Side-chain replacements in a minibinder against a DUF4440 protein

The target is a DUF4440 domain-containing protein from Actinomycetes.

Target sequence: MTTNLESDQAAVSAVPGQIVAAWAEQDGDAFARTFTPDGTMILPGVYRKGQDEIRTYMTAAFAGTLAHTRVTGAPIDLRFLTPDCALVITKGGVLAPGETEVPAERAIRATWVVVRRDDGWRLAAYQNSPVTEP

Starting binder sequence: SDVREFFAQFSKEELREILRKMWNAAFFFQQAVAASDDEDGGKKGKELAKAFQKLLYDFQQEVEEYLNQ

Computed backbone of the complex, before any changes:
């Protein structure tokens, strides 16, 4: 038992929070920087690979259909596949302007593949799915 | 105006529920557009989804002004 495992769990758990923070700032650059340079983002109907593609997509979305929104994602599971690779499962979703909780019909579950790098834990892959059929 | 008379028919909770349902529709429409493979239809659909959400956001501001008077 080491404090390294506990600090790694905390750092891994914080990665979804970095995305939440970048979204709250409507900041596509900050959003993209949470990913590894070759990280992938999969959303319904969307696949983007690499920070440049992710930045471009999210910056446009924040100027359009995601304007004035926030996002939530509370961890519901976390396990290390190796000392340097973890899976985080979250439940949450997009909050419309003024909402404080995600309606059940818009709830998502997401898998976050988080990897250790020299500069900290980074998001290697993100994918989500609706909790319920739309 | 007619809009404030319309709002007066509902409680605060009912107005927020109406907004929630409208946002549900807006987000599901955007997701359907994002999933489309049609080159021309997908582009026009994305513009329509953006326009609808802009109008809905403006409508929500009117509701919030009414509720906060």
């Amino acid at each position: 038992m080491t404090t390294n495992l506990e600090s790694d769990q905390a750092a891994v758990s914080a990665v979804p929070g970095q995305i939440v923070a970048a979204w709250a700032e409507q900041d596509g650059d900050a959003f993209a920087r949470t990913f590894t340079p070759d990280g992938t983002m999969i959303l319904p109907g969307v696949y983007r690979k690499g920070q440049d593609e992710i930045r471009t997509y999210m910056t446009a979305a924040f100027a359009g259909t995601l304007a004035h929104t926030r996002v939530t994602g509370a961890p519901i599971d976390l396990r290390f596949l190796t000392p340097d690779c973890a899976l985080v499962i979250t439940k949450g979703g997009v909050l419309a302007p003024g909402e404080t909780e995600v309606p059940a019909e818009r709830a998502i579950r997401a898998t976050w593949v988080v990897v250790r790098r020299d500069d900290g834990w980074r998001l290697a892959a993100y994918q989500n799915s609706p909790v319920t059929e739309p | 105006s007619d809009v404030r008379e319309f709002f007066a028919q509902f409680s605060k909770e009912e107005l927020r529920e109406i907004l929630r349902k409208m946002w549900n529709a807006a987000f599901f429409f955007q997701q359907a557009v994002a999933a489309s493979d049609d080159e021309d239809g997908g582009k026009k659909g994305k513009e329509l989804a953006k326009a609808f959400q802009k109008l809905l956001y403006d409508f929500q501001q009117e509701v919030e002004e009414y509720l906060n008077q």

All structures and binding effects described here are computed, not measured.

The first variant changes binder Phe28, which rests against target Pro134, to Arg. With this replacement, predicted binding holds about steady. The arginine finds no lasting partner, so the contact with Pro134 appears dispensable. The starting design remains the parent sequence, on which the next variant is built.

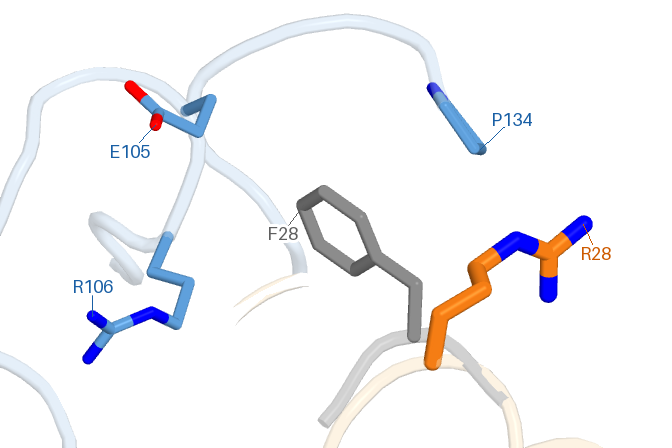
Phe28 to Arg near target Glu105, Arg106 and Pro134, with the old side chain gray, the new one orange and target residues blue. Dashes in these pictures mark polar contacts in a single prediction; only those that persist from model to model count as bonds in the text.

Binder Arg20, which lies against target Pro103 and forms a salt bridge with Glu105, is replaced by Trp. As a result, much of the predicted affinity is lost, and the binder has no reliable placement on the target. A bulky, neutral ring cannot pair with the glutamate's charge, which probably explains the loss. Arg20 stays.

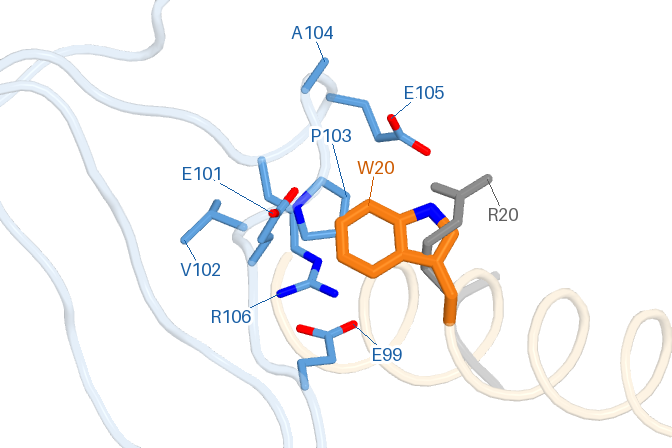
Arg20 to Trp, overlaid on the parent's pose near target Pro103 and Glu105.

Next comes Gln30 to Ile, at a position in the binder's second helix that touches target Thr65. Predicted binding improves over the parent sequence. Isoleucine keeps the same partner, and its branched hydrocarbon may fit the threonine's methyl group better than a flexible, polar amide does. Ile30 is carried forward.

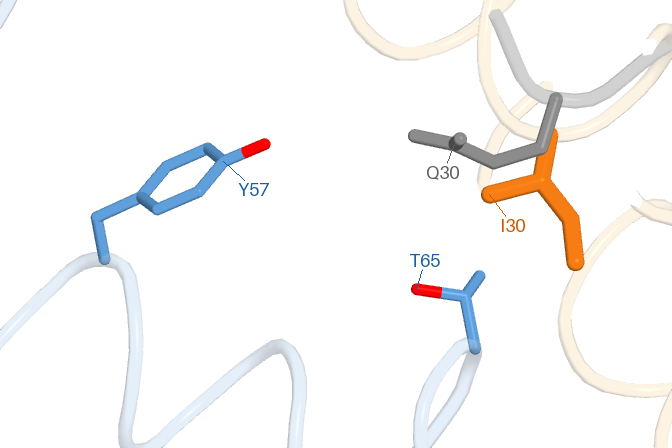
Gln30 to Ile beside target Tyr57 and Thr65.

Two binder replacements now come together, Ala35 to Lys and Gln53 to Glu. Ala35 grazes target Gly45, while Gln53 contacts Thr65 and hydrogen bonds to the backbone of Ala67. This variant is expected to come out far behind the parent, with no dependable pose. Glutamate lacks the amide's hydrogen bond donor, and lysine may crowd the Gly45 loop, but the effects cannot be separated. Neither is kept.

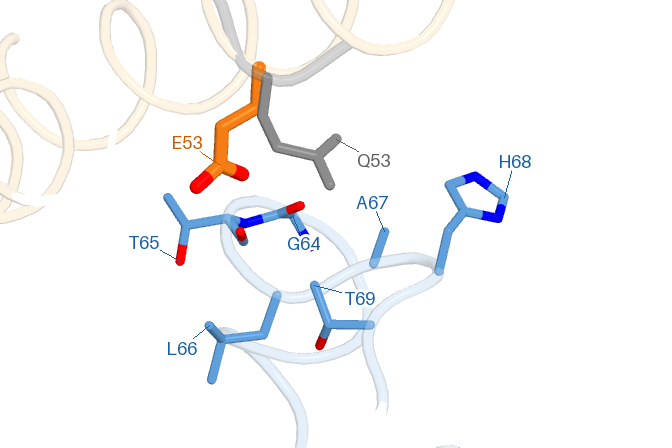
Gln53 to Glu, overlaid on the parent's pose along target Gly64 to Thr69.

Binder Asn24 sits against target Glu105 and hydrogen bonds to both it and Arg106. If we change Asn24 to Trp, the model shows much looser binding. No convincing complex forms, probably because this polar site suits a small hydrogen-bonding group and has little room for an indole ring. The parent is unchanged.

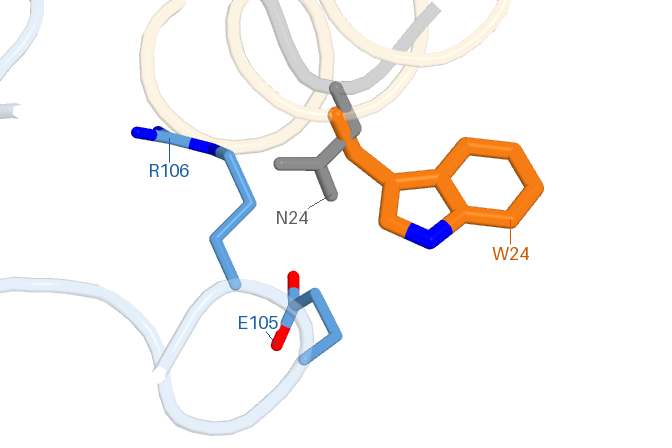
Asn24 to Trp, overlaid on the parent's pose at target Glu105 and Arg106.

Binder Glu64, in the third helix, only brushes target Pro97 and Gly98. For Glu64 to Leu, the verdict is much worse predicted binding. The binder's position becomes uncertain, a larger effect than such light contacts can explain. Glu64 is retained.

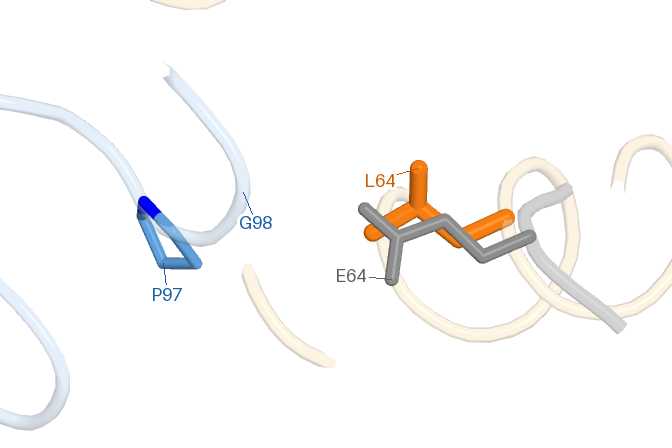
Glu64 to Leu, overlaid on the parent's pose near target Pro97 and Gly98.

The next variant combines Phe27 to Leu with Tyr57 to Leu. Binder Phe27 nestles among target Thr69, Val94, Ala96 and Arg106, and binder Tyr57 lies against His68 and Pro97. With both replacements, predicted binding weakens sharply, and no clear pose emerges. Leucine is hydrophobic but lacks a broad, flat ring, so it may cover these surfaces poorly, although either change could be responsible. Both aromatic residues stay.

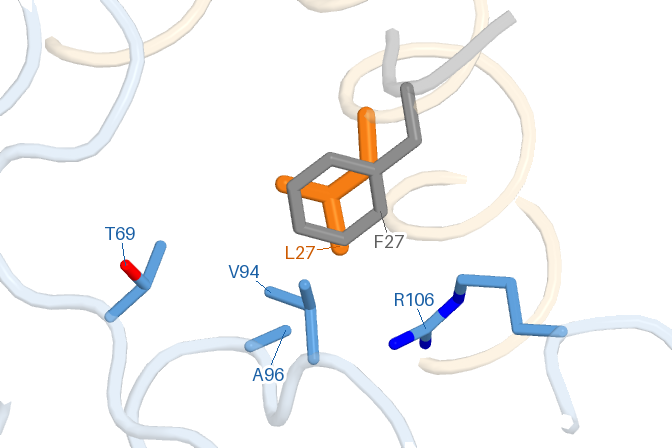
Phe27 to Leu among target Thr69, Val94, Ala96 and Arg106.

Binder Trp23, which covers target Ala96 and Pro97, becomes Val, and Lys50, which touches target Gly64, becomes Tyr. As a result, predicted affinity falls steeply and the binding mode is unresolved. Valine probably cannot reach the proline as tryptophan does, and tyrosine removes a charge while adding a rigid ring beside the Gly64 loop. Their separate effects are unknown, and the pair is discarded.

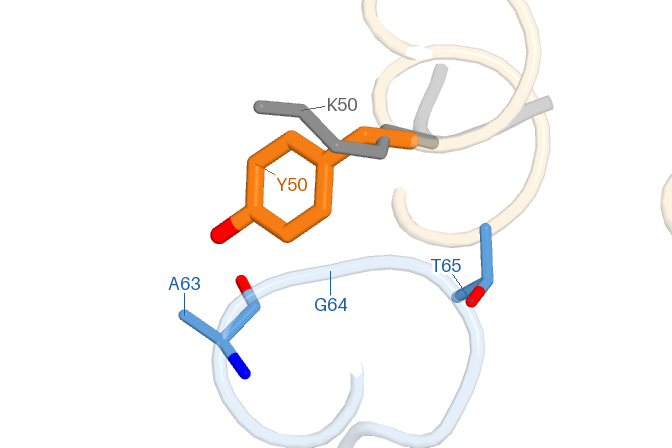
Lys50 to Tyr, overlaid on the parent's pose near target Ala63, Gly64 and Thr65.

Tyr57 to Ala is then paired with Glu64 to Leu, altering the binder's contact with target His68 and Pro97 and its light touch on Pro97 and Gly98. Computed binding deteriorates greatly relative to the parent, again without a trustworthy pose. Because Leu64 alone has such an effect, this variant says little about the cost of removing the tyrosine ring. The parent stands.

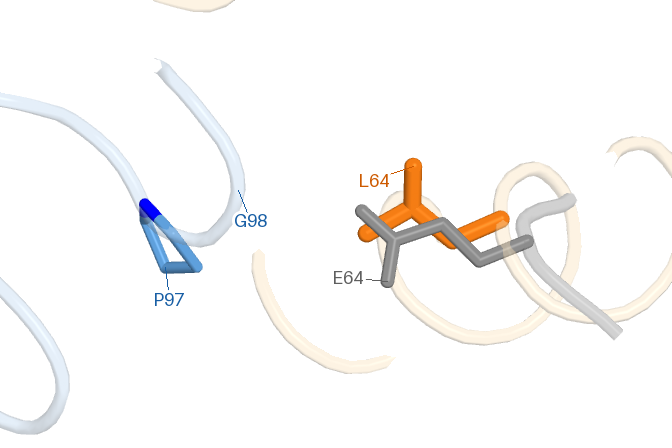
Glu64 to Leu, overlaid on the parent's pose beside target Pro97 and Gly98.

Binder Met22 to Ala and Asp58 to Lys involve residues with no persistent target contact. This variant is expected to come out behind the parent. The new side chains also stay clear of the target, so contacts do not explain the decline; altered packing or charge balance within the binder might. Neither is adopted.

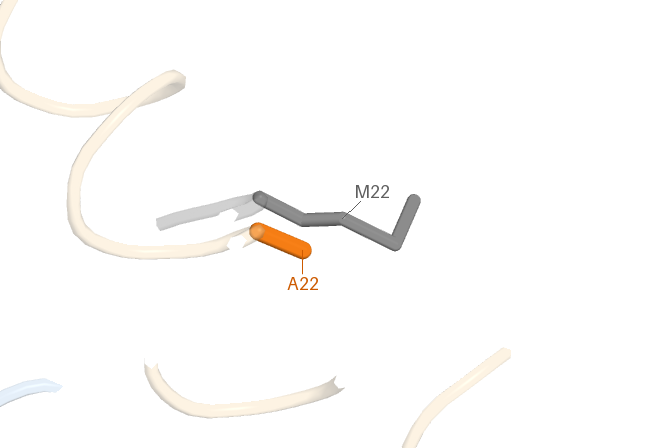
Met22 to Ala, with no target residue close enough to be drawn.

Phe27 to Leu now appears with Ala35 to Lys, changing the binder ring that meets target Thr69, Val94, Ala96 and Arg106 and the methyl group near Gly45. If we introduce both, we see much looser predicted binding and no well-defined complex. Each has now featured in another unfavorable pair, but neither has been tried alone. An underfilled site at 27 and crowding at 35 both remain plausible, and the parent is retained.

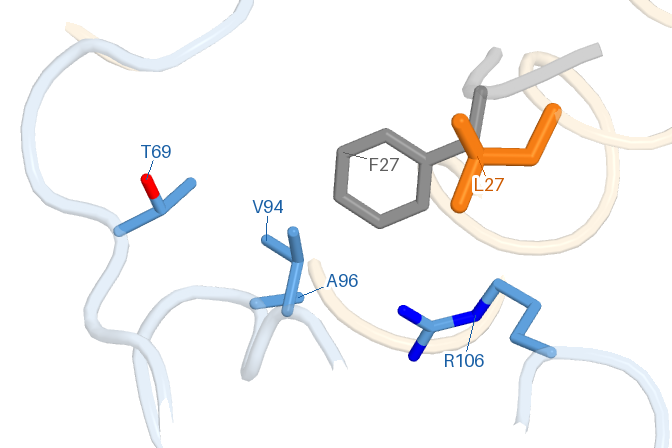
Phe27 to Leu, shown with target Thr69, Val94, Ala96 and Arg106.

Binder Ala49 makes only glancing contact with target Thr65. For Ala49 to Leu, the computed verdict is a large loss of binding. The model cannot settle on a pose, which suggests that a larger side chain obstructs the third helix's approach to the Thr65 loop or disturbs the binder's own packing. Ala49 stays.

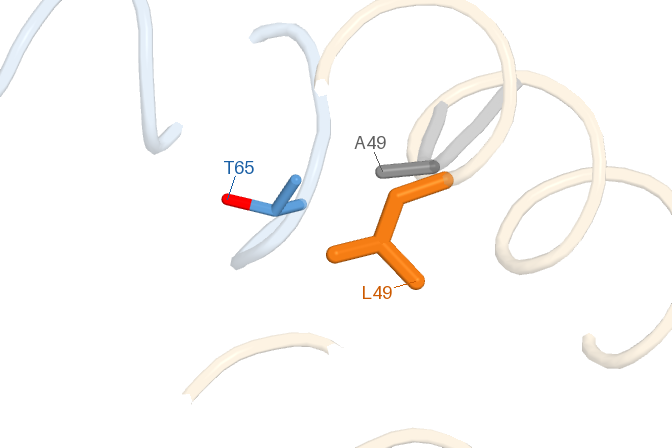
Ala49 to Leu next to target Thr65.

Another variant joins Asn24 to Thr with Gln53 to Asn. Binder Asn24 hydrogen bonds to target Glu105 and Arg106, while Gln53 touches Thr65 and bonds to the Ala67 backbone. With these replacements, predicted binding improves. Thr24 gives up the hydrogen bond to Glu105 but keeps that to Arg106 and rests against it. Asn53 contacts both Thr65 and Ala67 and hydrogen bonds to their backbones. Binder Ala34 also settles against target Gly45, and Ala49 against Thr65. The compact polar side chains may let the helices sit closer, though neither can be credited alone. Both enter the parent sequence.

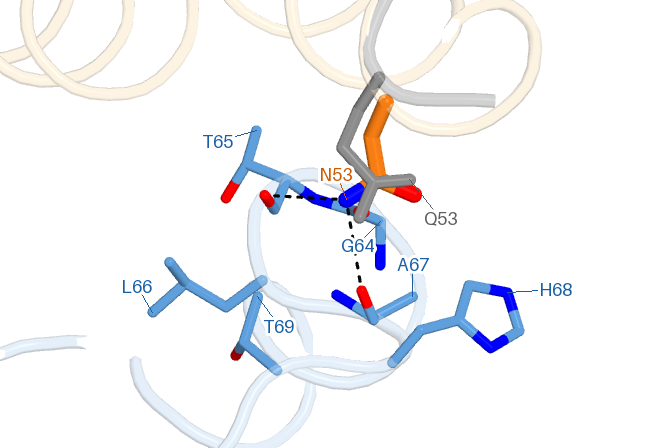
Gln53 to Asn along target Gly64 to Thr69, including Thr65 and Ala67.

Binder Lys50, against target Gly64, is changed to Leu, and Tyr57, against target His68 and Pro97, to Arg. As a result, predicted affinity is greatly reduced, and no credible pose remains. Arginine may be a poor substitute for a ring lying on histidine and proline, but the loss of Lys50 could also matter. Both replacements are dropped.

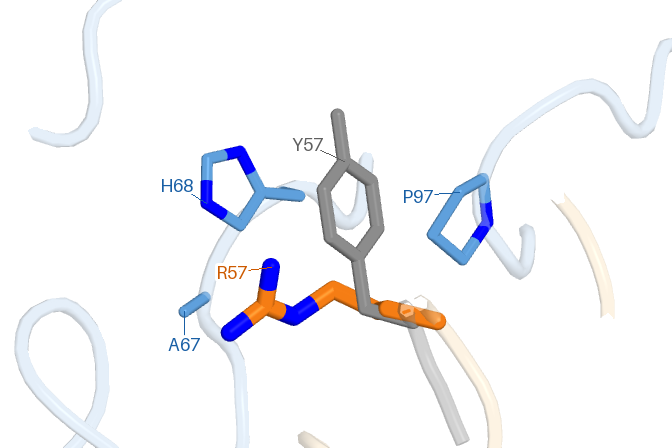
Tyr57 to Arg, overlaid on the parent's pose near target Ala67, His68 and Pro97.

Next is Gly42 to Lys, early in the binder's third helix and without any regular target contact. Predicted binding improves over the parent. The lysine makes no lasting contact either, so the gain is presumably indirect. Lysine favors helical structure more than glycine does and may steady the helix bearing Lys50, Asn53 and Tyr57. Lys42 is carried forward.

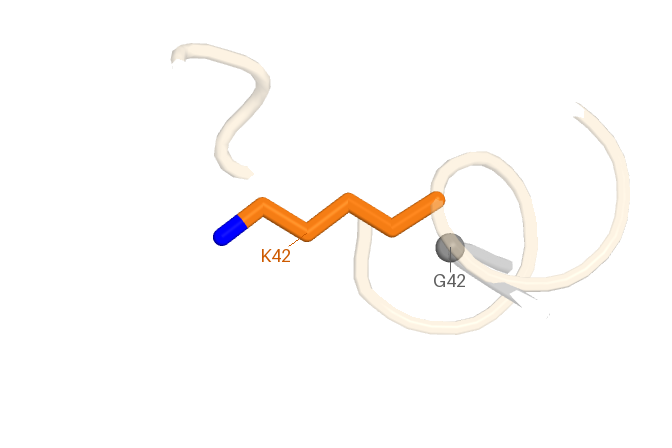
Gly42 to Lys, with no target residue near enough to be drawn.

Binder Glu64, which has no sustained target contact in the current parent, is replaced by Ser. This variant is expected to come out far behind. The binder adopts a different pose, with Ser64 against target Arg70. Since both leucine and serine fare badly here, the glutamate may help through its charge or through interactions within the binder, although its contacts offer no explanation. Glu64 remains.

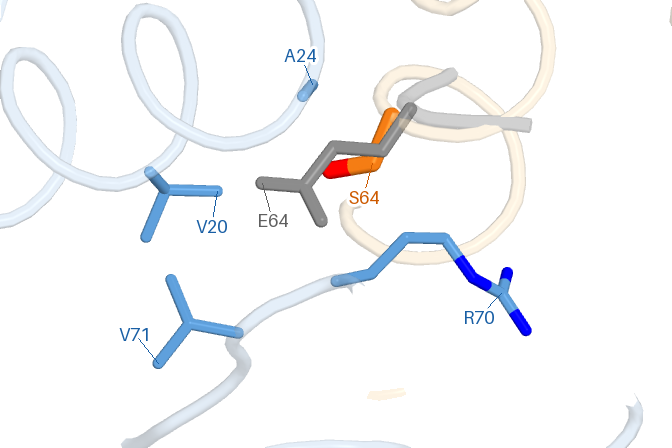
Glu64 to Ser, with the parent laid onto the new pose near target Val20, Ala24, Arg70 and Val71.

Phe7 to Ala is combined with Gln60 to Thr. Binder Phe7, in the first helix, does not engage the target, whereas Gln60 lies against target Pro97 and hydrogen bonds to its backbone. If we introduce both, the model shows tighter binding. Ala7 makes no stable contact and Thr60 only skims Pro97, so the hydrogen bond appears unnecessary. The contacts do not account for the gain, which could come from either replacement. Both are kept.

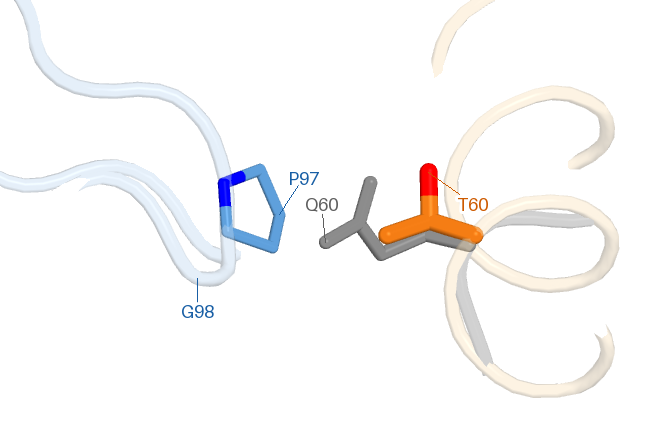
Gln60 to Thr beside target Pro97 and Gly98.

This variant is the best design overall, with a confidently modelled interface and far better predicted binding than the start. It carries Phe7 to Ala, Asn24 to Thr, Gln30 to Ile, Gly42 to Lys, Gln53 to Asn and Gln60 to Thr.

Final binder sequence: SDVREFAAQFSKEELREILRKMWTAAFFFIQAVAASDDEDGKKKGKELAKAFNKLLYDFTQEVEEYLNQ

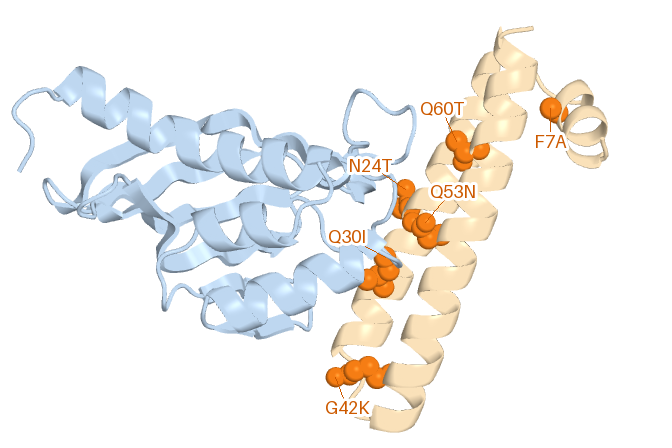
The final complex, with the target pale blue, the binder pale orange and side chains that differ from the start shown as orange spheres.

The predictions favor a binder whose second and third helices lay aromatic rings against the target's loops. Binder Trp23 covers target Ala96 and Pro97, Phe27 sits among Leu66, Thr69, Val94, Ala96 and Arg106, and Tyr57 meets His68 and Pro97. Every variant that removes one of these rings fares much worse, though always alongside another replacement. Around them, the predictions favor a positive side chain at binder position 20 for target Glu105, a small polar one at 24 for Arg106, a branched hydrophobic one at 30 for Thr65, and a short amide at 53 for the backbone of Thr65 and Ala67. Binder Gln31, Ala34 and Lys50 complete the interface at target Pro44, Gly45 and Gly64.

The predictions argue against tryptophan at binder positions 20 and 24, added bulk at 49, and leucine or serine in place of Glu64. Less certainly, they discourage lysine at 35, glutamate at 53, replacing Lys50, and changing Met22 and Asp58 together. The ring at 28 and the hydrogen bond from 60 appear expendable, while lysine is favored over glycine at 42 even though it lies outside the interface.